User: Which surface does this nanobody cover on its target, the Asp23/Gls24 family envelope stress response protein from Nonomuraea jabiensis?

Target: MAGLSGGLFGTVATYLPGRRLTGVSVNDRAVEIAIVATMERPLTETADEVRRAVTDLAGERRVNVRIDDIVEGP

Starting nanobody: QVQLVESGGGVVQTGDSLMLSCTVSGHISDDDFLGWFRQTPRKQREFVAAISWDEFITIYGNSVKGRFTVSRDNAKNMVYLRMNSLKPEDTAVYFCAVGNDRNGRLPRAEYVDYWGQGTQVTVSS

Computed backbone of the complex, before any changes:
């Protein structure tokens, strides 16, 4: 596993390079990852990529994705 | 064809909680969102919350973030809105809605494919 530099948020960020992470919340059953998504991509595709990227970190926890904002691409 | 029926509305006091339910019948595609809008007289419908078909994606309007929770029960084809810490400004007709994910935009009324008939929520001071 990656190191814990920068606490929980920083650790999750190392698994999501190039994503705009806006929050992380963890309990016994779930990890909730809050992000800013881009327009022109289905949110389900974005969420699937996030879930796959953090699967090892989440362990047995479910990964939920919360969309805090949707912006036009770069 | 999709039909949406809301229930659970009523009159409550400031600070109370209330849970709305929506029964969904018909065919829903994998890239649809199920959610809630609300409307007061003479205003456009305001986005409240939405959840993806697979339950892993949630979106909340800024005025309700932290107070409301959207969820669903796929086995029963139900969508729920749990509303906590209700305020008089939450008074509105609440509509269950189905729309699609294709544009990547925040759910907006013009992207809604199907509407329910609405259920009234009134929050007294």
């Amino acid at each position: 596993m990656a190191g814990l530099s920068g606490g929980l948020f920083g650790t999750v960020a190392t698994y999501l390079p190039g994503r705009r992470l806006t929050g992380v919340s963890v309990n016994d059953r779930a990890v909730e990852i809050a992000i800013v998504a881009t327009m022109e991509r289905p949110l389900t595709e974005t969420a699937d990529e996030v879930r796959r990227a953090v699967t090892d970190l989440a362990g047995e926890r479910r990964v939920n994705v919360r969309i805090d904002d949707i912006v036009e691409g770069p | 064809q999709v039909q949406l029926v809301e229930s659970g509305g009523g009159v409550v006091q400031t600070g109370d909680s209330l849970m709305l339910s929506c029964t969904v019948s018909g065919h829903i595609s994998d890239d649809d969102f199920l959610g809630w809008f609300r409307q007061t007289p003479r205003k456009q419908r305001e986005f409240v919350a939405a959840i993806s078909w697979d339950e892993f994606i949630t979106i909340y309007g800024n005025s309700v973030k932290g107070r409301f929770t959207v969820s669903r029960d796929n086995a029963k084809n139900m969508v729920y809105l749990r509303m906590n810490s209700l305020k008089p400004e939450d008074t509105a007709v609440y509509f269950c809605a189905v729309g699609n994910d294709r544009n990547g935009r925040l759910p907006r009324a013009e992207y809604v494919d199907y509407w329910g008939q609405g259920t009234q929520v009134t929050v007294s001071s």

Reply: It covers a helix, the loop before it and a neighbouring strand. Numbering is sequential along each chain, not by an antibody scheme. All structures and binding outcomes here are computed predictions, and none has been measured.

The binder's CDR2 pairs backbone to backbone with target Val65 and Ile67 on the strand, and rests against Thr44, Ala47 and Arg51 on the helix. CDR3 reaches target Met39, Pro42, Leu43 and Ile70.

User: The first trial mutates the binder with G104T and R105E. Does binding go up, go down or stay flat?

Reply: Down, by prediction. In the starting CDR3, Gly104 only grazes the target loop and Arg105 rests on target Met39. The variant has no reliable pose, so its contacts cannot be read. Reversing a charge near target Glu40 may be unfavorable.

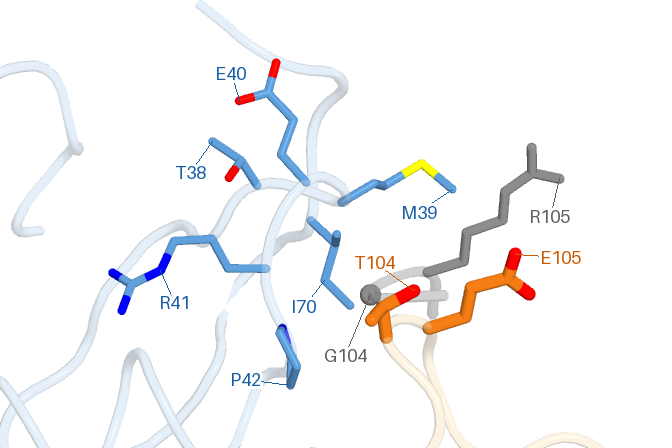
G104T and R105E near target Met39, Glu40 and Arg41, with old side chains gray, new ones orange and target residues blue. Dashes in these pictures mark polar contacts in a single prediction; a bond that most other predictions lack is treated as absent in the text.

User: Is the G99M and G104L variant better, worse or tied with the start?

Reply: Far better in the predictions, and it becomes the current lead. Leu104 packs against target Leu43 and forms a backbone hydrogen bond with it. Binder Arg105 gains hydrogen bonds to the backbone of target Met39 and Glu40, while binder Asp101 lets go of target Pro42 and Leu43.

The new hydrophobic contact plausibly anchors CDR3. Position 99 has no steady target contact before or after, but methionine could contribute indirectly.

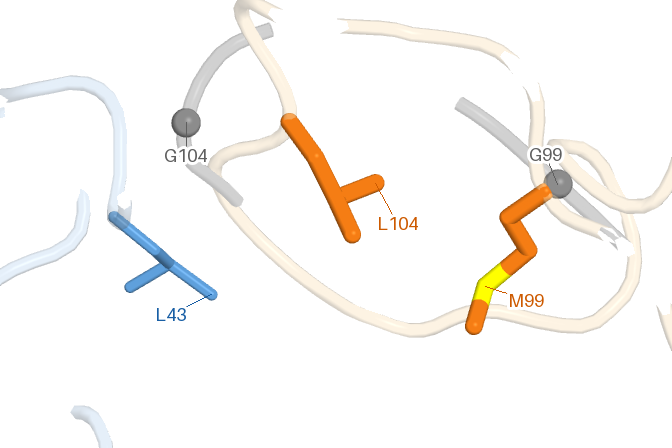
G104L and G99M with target Leu43, the old binder laid onto the new pose.

User: Would D54S with R105N mature affinity?

Reply: No, predicted affinity erodes. Neither residue at binder position 54 holds a steady contact. Asn105 still touches target Met39 but loses arginine's backbone hydrogen bonds and its packing on Arg41 and Pro42, probably for lack of reach. Binder Leu104 also loses its backbone bond.

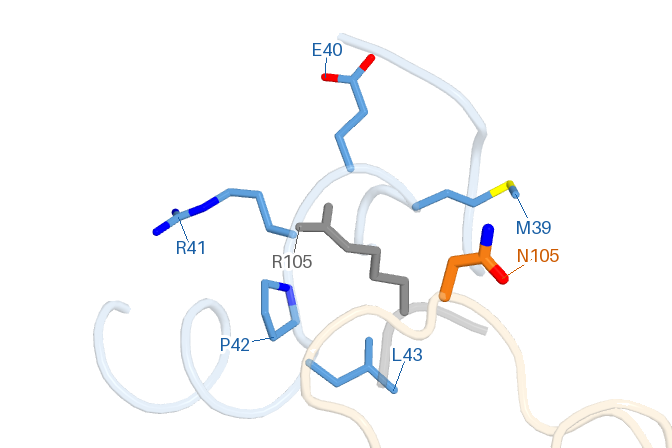
R105N beside the target stretch from Met39 to Leu43.

User: After I57W and N103I, does the binder hold on more or less tightly?

Reply: Much less tightly, the models suggest. Binder Ile57 sits against target Thr44 and Ala47. Tryptophan leaves Thr44 and spreads onto Leu43, Val50, Val65 and Ile67, while position 103 stays peripheral. Binder Phe33 loses target Thr44 and Leu104 loses its backbone bond, so the large ring may be displacing the binder.

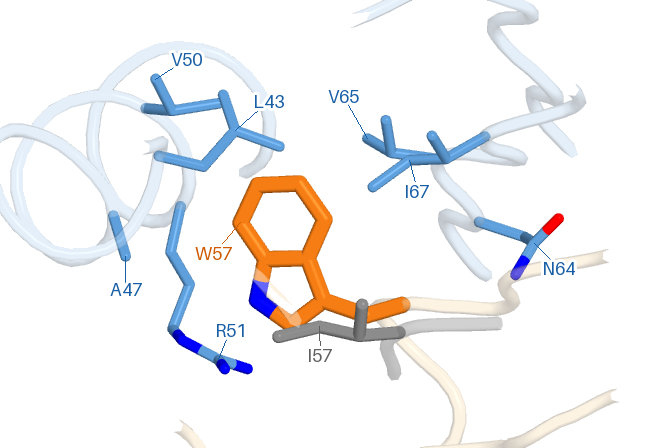
I57W among target Leu43, Ala47, Val50, Val65 and Ile67.

User: Where does F56Y with R105P land relative to the current lead?

Reply: Below it, as modelled. Tyr56 keeps phenylalanine's contacts with target Arg51, Arg62 and Val65. Pro105, which has no hydrogen-bond donor, merely brushes target Met39, and binder Tyr60 and Leu104 lose backbone bonds. Proline is the likelier cause.

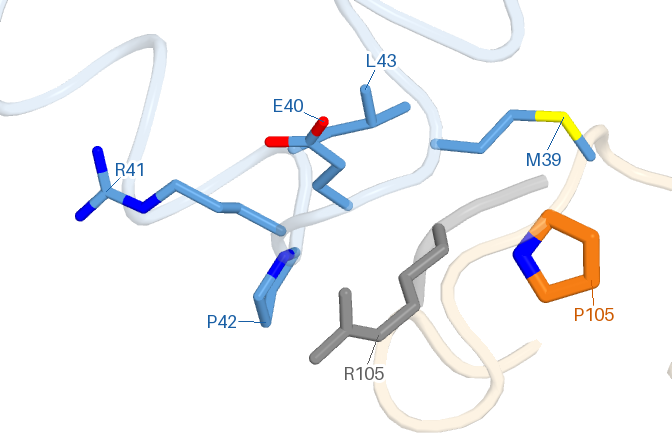
R105P beside target Met39, Glu40, Arg41 and Pro42.

User: Are F33S and L104Q together enhancing, neutral or detrimental?

Reply: Strongly detrimental to predicted affinity. Binder Phe33 in CDR1 packs on target Thr44, and Leu104 on target Leu43. With both turned polar, no dependable pose emerges. Losing two hydrophobic contacts could explain that, though their shares are unknown.

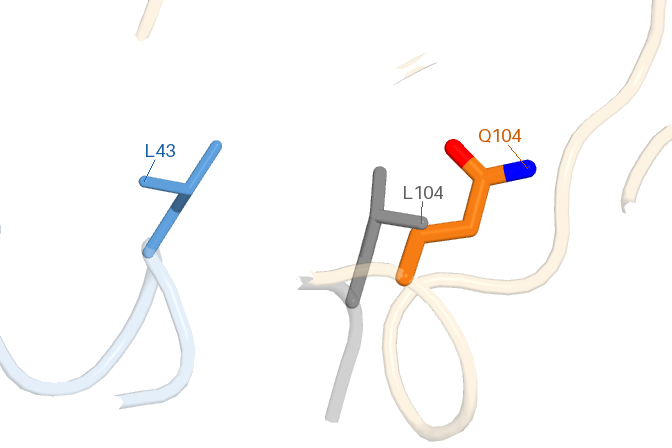
L104Q next to target Leu43.

User: Which way does binding move with F56T and L106Y?

Reply: Up, by prediction, making this the current lead. Thr56 trades packing on target Arg51 and Arg62 for a hydrogen bond to Arg51, keeping the backbone bond to Val65. Tyr106 covers target Met39 and Ile70, as leucine does. A hydroxyl suits an arginine partner and a ring offers a broader surface, so either mutation could help.

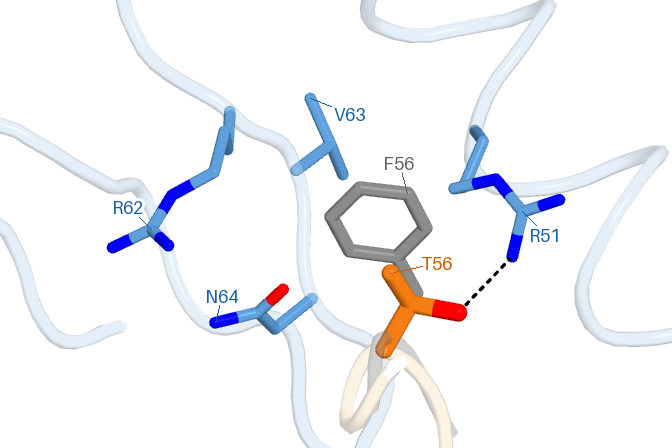
F56T near target Arg51, Arg62 and Asn64.

User: How would you tag T56D with Y106L: better, worse or a tie?

Reply: Worse, computationally. Leu106 touches the same target residues as tyrosine. Asp56 packs on target Asn64 and loses the Arg51 hydrogen bond, forming no salt bridge in its place. Binder Glu55 also sits near the like-charged target Asp48, so more acid may be unwelcome here.

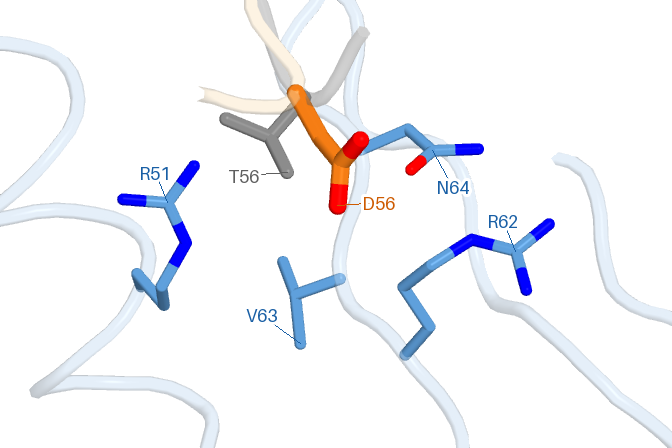
T56D near target Arg51, Arg62 and Asn64.

User: Does T58S with L104P count as affinity maturation?

Reply: No, affinity is expected to fall. Ser58 preserves the backbone pairing with target Val65 and Ile67. Pro104 keeps the backbone bond to target Leu43 but stops packing on it, which suggests that leucine's side chain matters. New contacts, including a salt bridge from binder Lys65 to target Asp69, do not make up the difference.

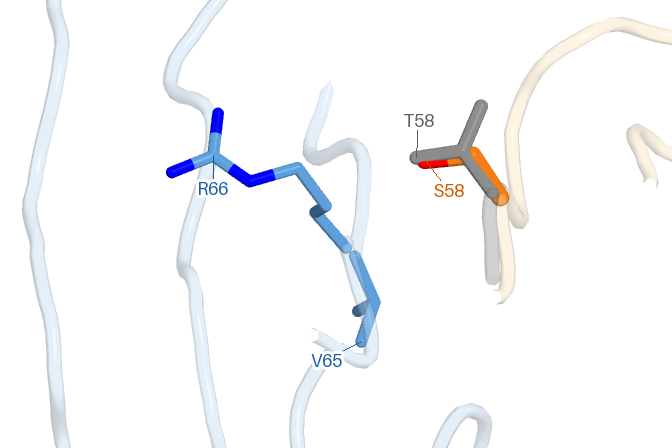
T58S alongside target Val65 and Arg66.

User: Is the grip tighter or looser after T56F and L104G?

Reply: Much looser, in the models. Both positions return to their starting residues. Phe56 swaps the hydrogen bond to target Arg51 for packing, and Gly104 gives up its hold on target Leu43. Binder Arg105 also loses target Glu40, Arg41 and Pro42. Since Met99 is still present, this supports the idea that Leu104 steadies CDR3.

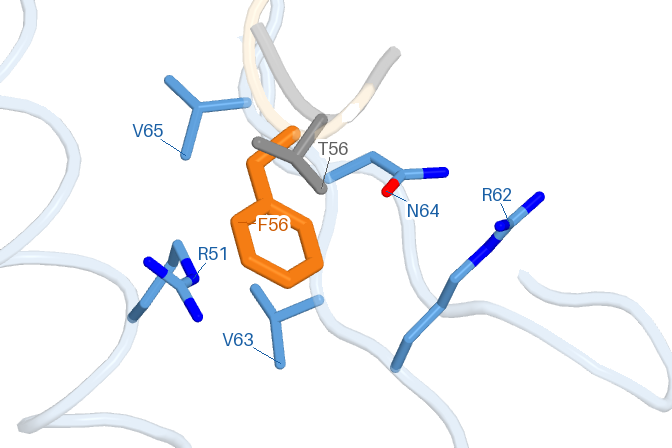
T56F near target Arg51, Arg62 and Val65.

User: Where does N103H with R105D rank against the current lead?

Reply: Far below it, by prediction. His103 only skims target Pro42, like asparagine. Asp105 retains packing on target Met39 alone. Its carboxylate cannot donate hydrogen bonds to backbone carbonyls as arginine can, and target Glu40 may repel it.

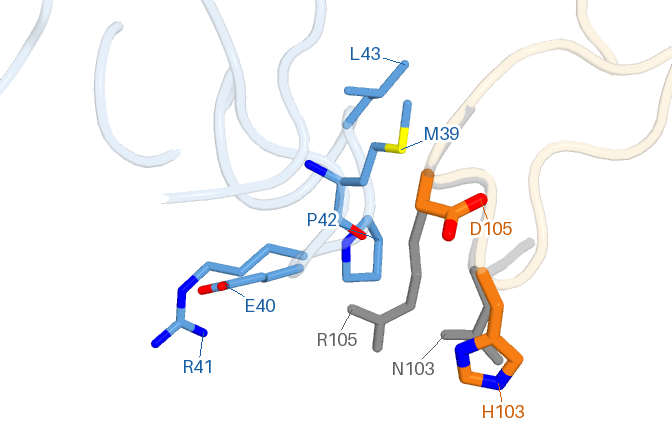
R105D and N103H beside target Met39, Glu40, Arg41 and Pro42.

User: How would you classify I57R with I59L?

Reply: As strongly detrimental to modelled binding. Binder Ile57 contacts target Thr44 and Ala47, and Ile59 contacts target Leu43 and Ile67. The variant cannot be placed with confidence. A long, charged residue on this largely nonpolar patch seems more disruptive than the leucine swap, but the trial does not separate them.

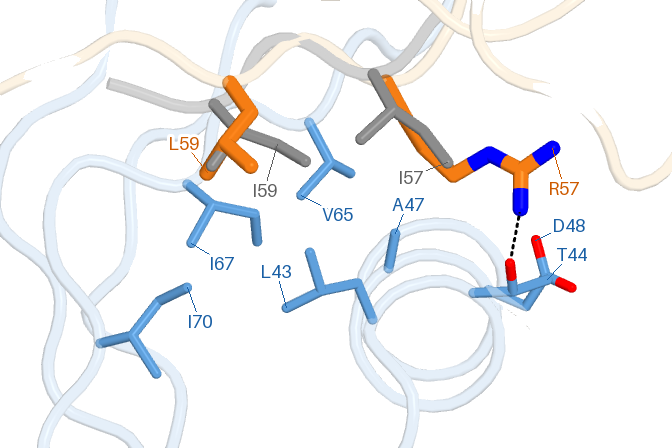
I57R and I59L near target Leu43, Thr44, Ala47 and Ile67.

User: Up, down or flat for I57G and R105M?

Reply: Sharply down, as computed, with no trustworthy pose. Glycine removes the side chain that meets target Thr44 and Ala47, and methionine lacks arginine's donors for the target loop. CDR2 and CDR3 are probably weakened together.

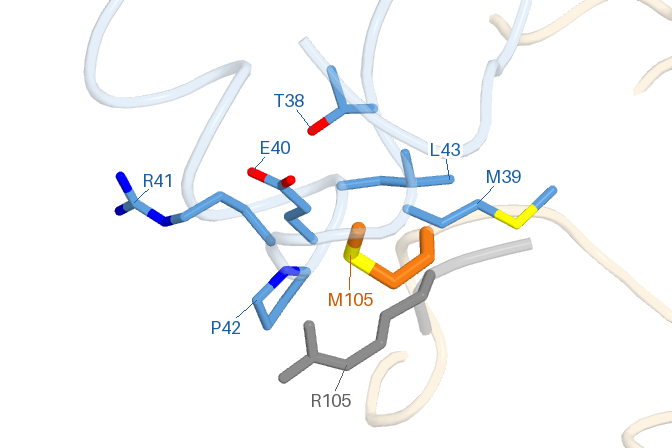
R105M near target Met39 and Glu40, the variant laid onto the earlier design's pose.

User: Do I57Y and R108I come out better, worse or tied?

Reply: Far worse in the predictions. Tyr57 keeps the packing on target Thr44 and Ala47 and adds a hydrogen bond to Asp48, but binder Thr56 loses its bond to target Arg51. Position 108 gives up only a glancing touch on target Met39. Crowding by the ring is possible, though the contacts do not fully explain so large a drop.

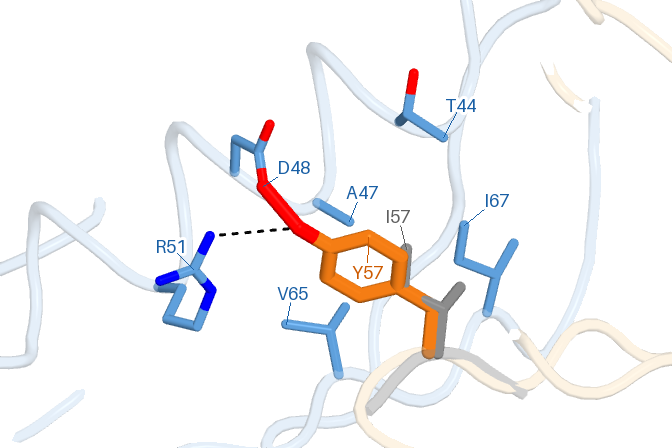
I57Y beside target Thr44, Ala47, Asp48 and Arg51.

User: Would T58N with Y106V improve affinity?

Reply: No, it lowers predicted affinity. Asn58 maintains the strand pairing and adds packing on target Arg66. Val106 keeps target Met39 but loses Ile70, apparently being too short to span both.

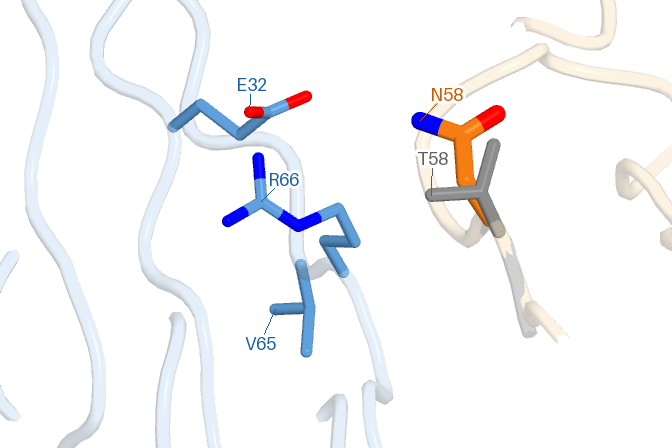
T58N near target Glu32, Val65 and Arg66.

User: After Y106F and P107V, is binding stronger or weaker?

Reply: Much weaker, the models indicate. Phe106 moves from target Met39 and Ile70 to Leu43, while position 107 remains marginal. Binder Leu104 and Arg105 lose their hydrogen bonds to the target backbone. Removing proline's rigidity may reshape CDR3, so the missing hydroxyl cannot be singled out.

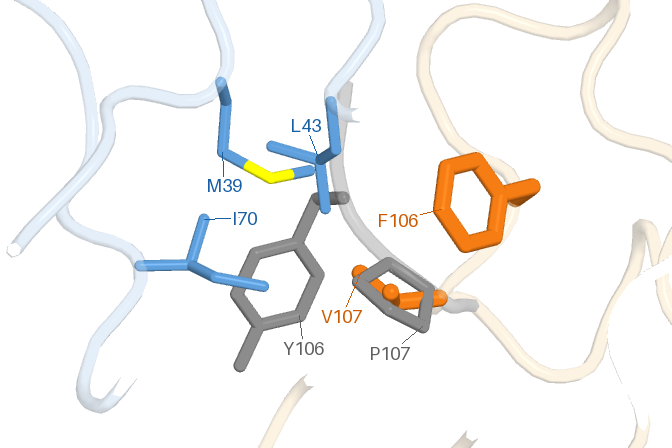
Y106F and P107V with target Met39, Leu43 and Ile70, the old binder laid onto the new pose.

User: Does I57V with Y106R land above, below or level with the current lead?

Reply: Below it, by prediction. Val57, one carbon smaller, keeps target Ala47 but loses Thr44. Arg106 keeps target Met39 but loses Ile70, an unlikely partner for a charged group. Both losses may count.

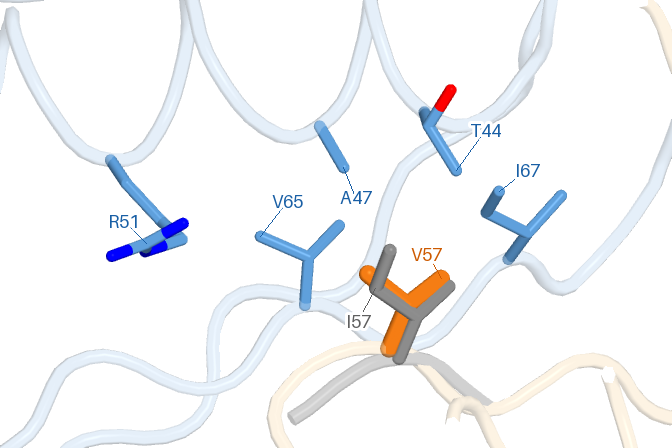
I57V near target Thr44, Ala47 and Ile67.

User: Is T58L with I59W enhancing, neutral or detrimental?

Reply: Strongly detrimental, as modelled. Leu58 adds packing on target Arg66, and Trp59 adds Ile70 to its contacts with target Leu43 and Ile67. However, binder Tyr60 loses its backbone bond to target Ile67. The extra bulk may pry apart the end of the strand pairing.

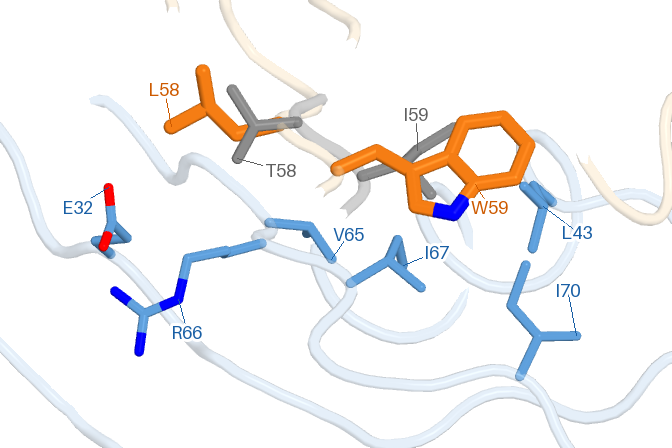
T58L and I59W near target Leu43, Arg66, Ile67 and Ile70.

User: Does binding rise, fall or stay flat with T56H and D101G?

Reply: It rises in the predictions, giving a new current lead. His56 keeps the bonds to target Arg51 and Val65, adds a hydrogen bond to Asn64, and packs on Arg51 and Arg62. Its polar ring seems to combine what threonine and phenylalanine each offer. Gly101 largely withdraws from target Thr44, and binder Ile59 loses target Leu43. Histidine is the more visible explanation, but removing aspartate could also help.

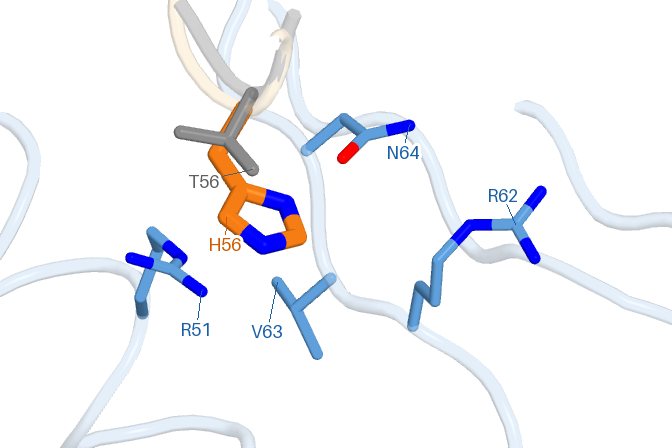
T56H among target Arg51, Arg62 and Asn64.

User: Which design is best overall?

Reply: That one, which carries F56H, G99M, D101G, G104L and L106Y relative to the start. It is predicted to bind far better, with a confidently modelled interface.

Final nanobody: QVQLVESGGGVVQTGDSLMLSCTVSGHISDDDFLGWFRQTPRKQREFVAAISWDEHITIYGNSVKGRFTVSRDNAKNMVYLRMNSLKPEDTAVYFCAVMNGRNLRYPRAEYVDYWGQGTQVTVSS

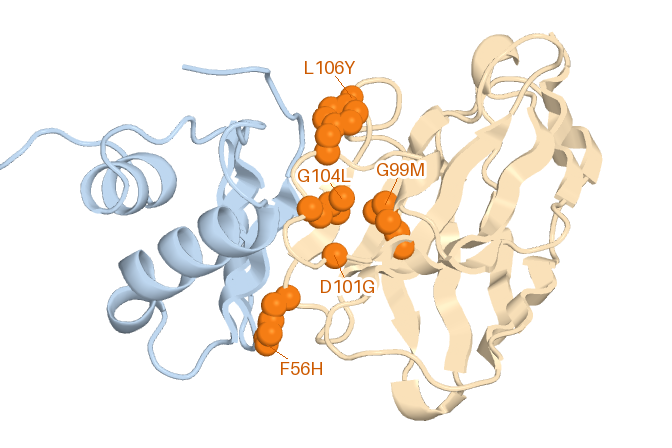
The final complex, with the target pale blue, the binder pale orange and side chains that differ from the start as orange spheres.

User: What does this target want from a binder?

Reply: The predictions favor two anchors, although paired mutations leave each residue's share uncertain.

In CDR2 and just beyond, they favor backbone pairing from binder positions 56, 58 and 60 to target Val65 and Ile67. Position 56 does best with a polar ring against target Arg51, Arg62 and Asn64. Isoleucine suits 57 and 59, with threonine between them and Phe33 supporting from CDR1.

In CDR3, they favor leucine at 104 against target Leu43, arginine at 105 bonding to the backbone of target Met39 and Glu40, and tyrosine at 106 spanning target Met39 and Ile70, followed by proline.

They disfavor acids at 56 and 105, larger or smaller residues at 57, tryptophan at 59, and losing the leucine at 104. Extra contacts tend not to pay when they cost existing backbone hydrogen bonds.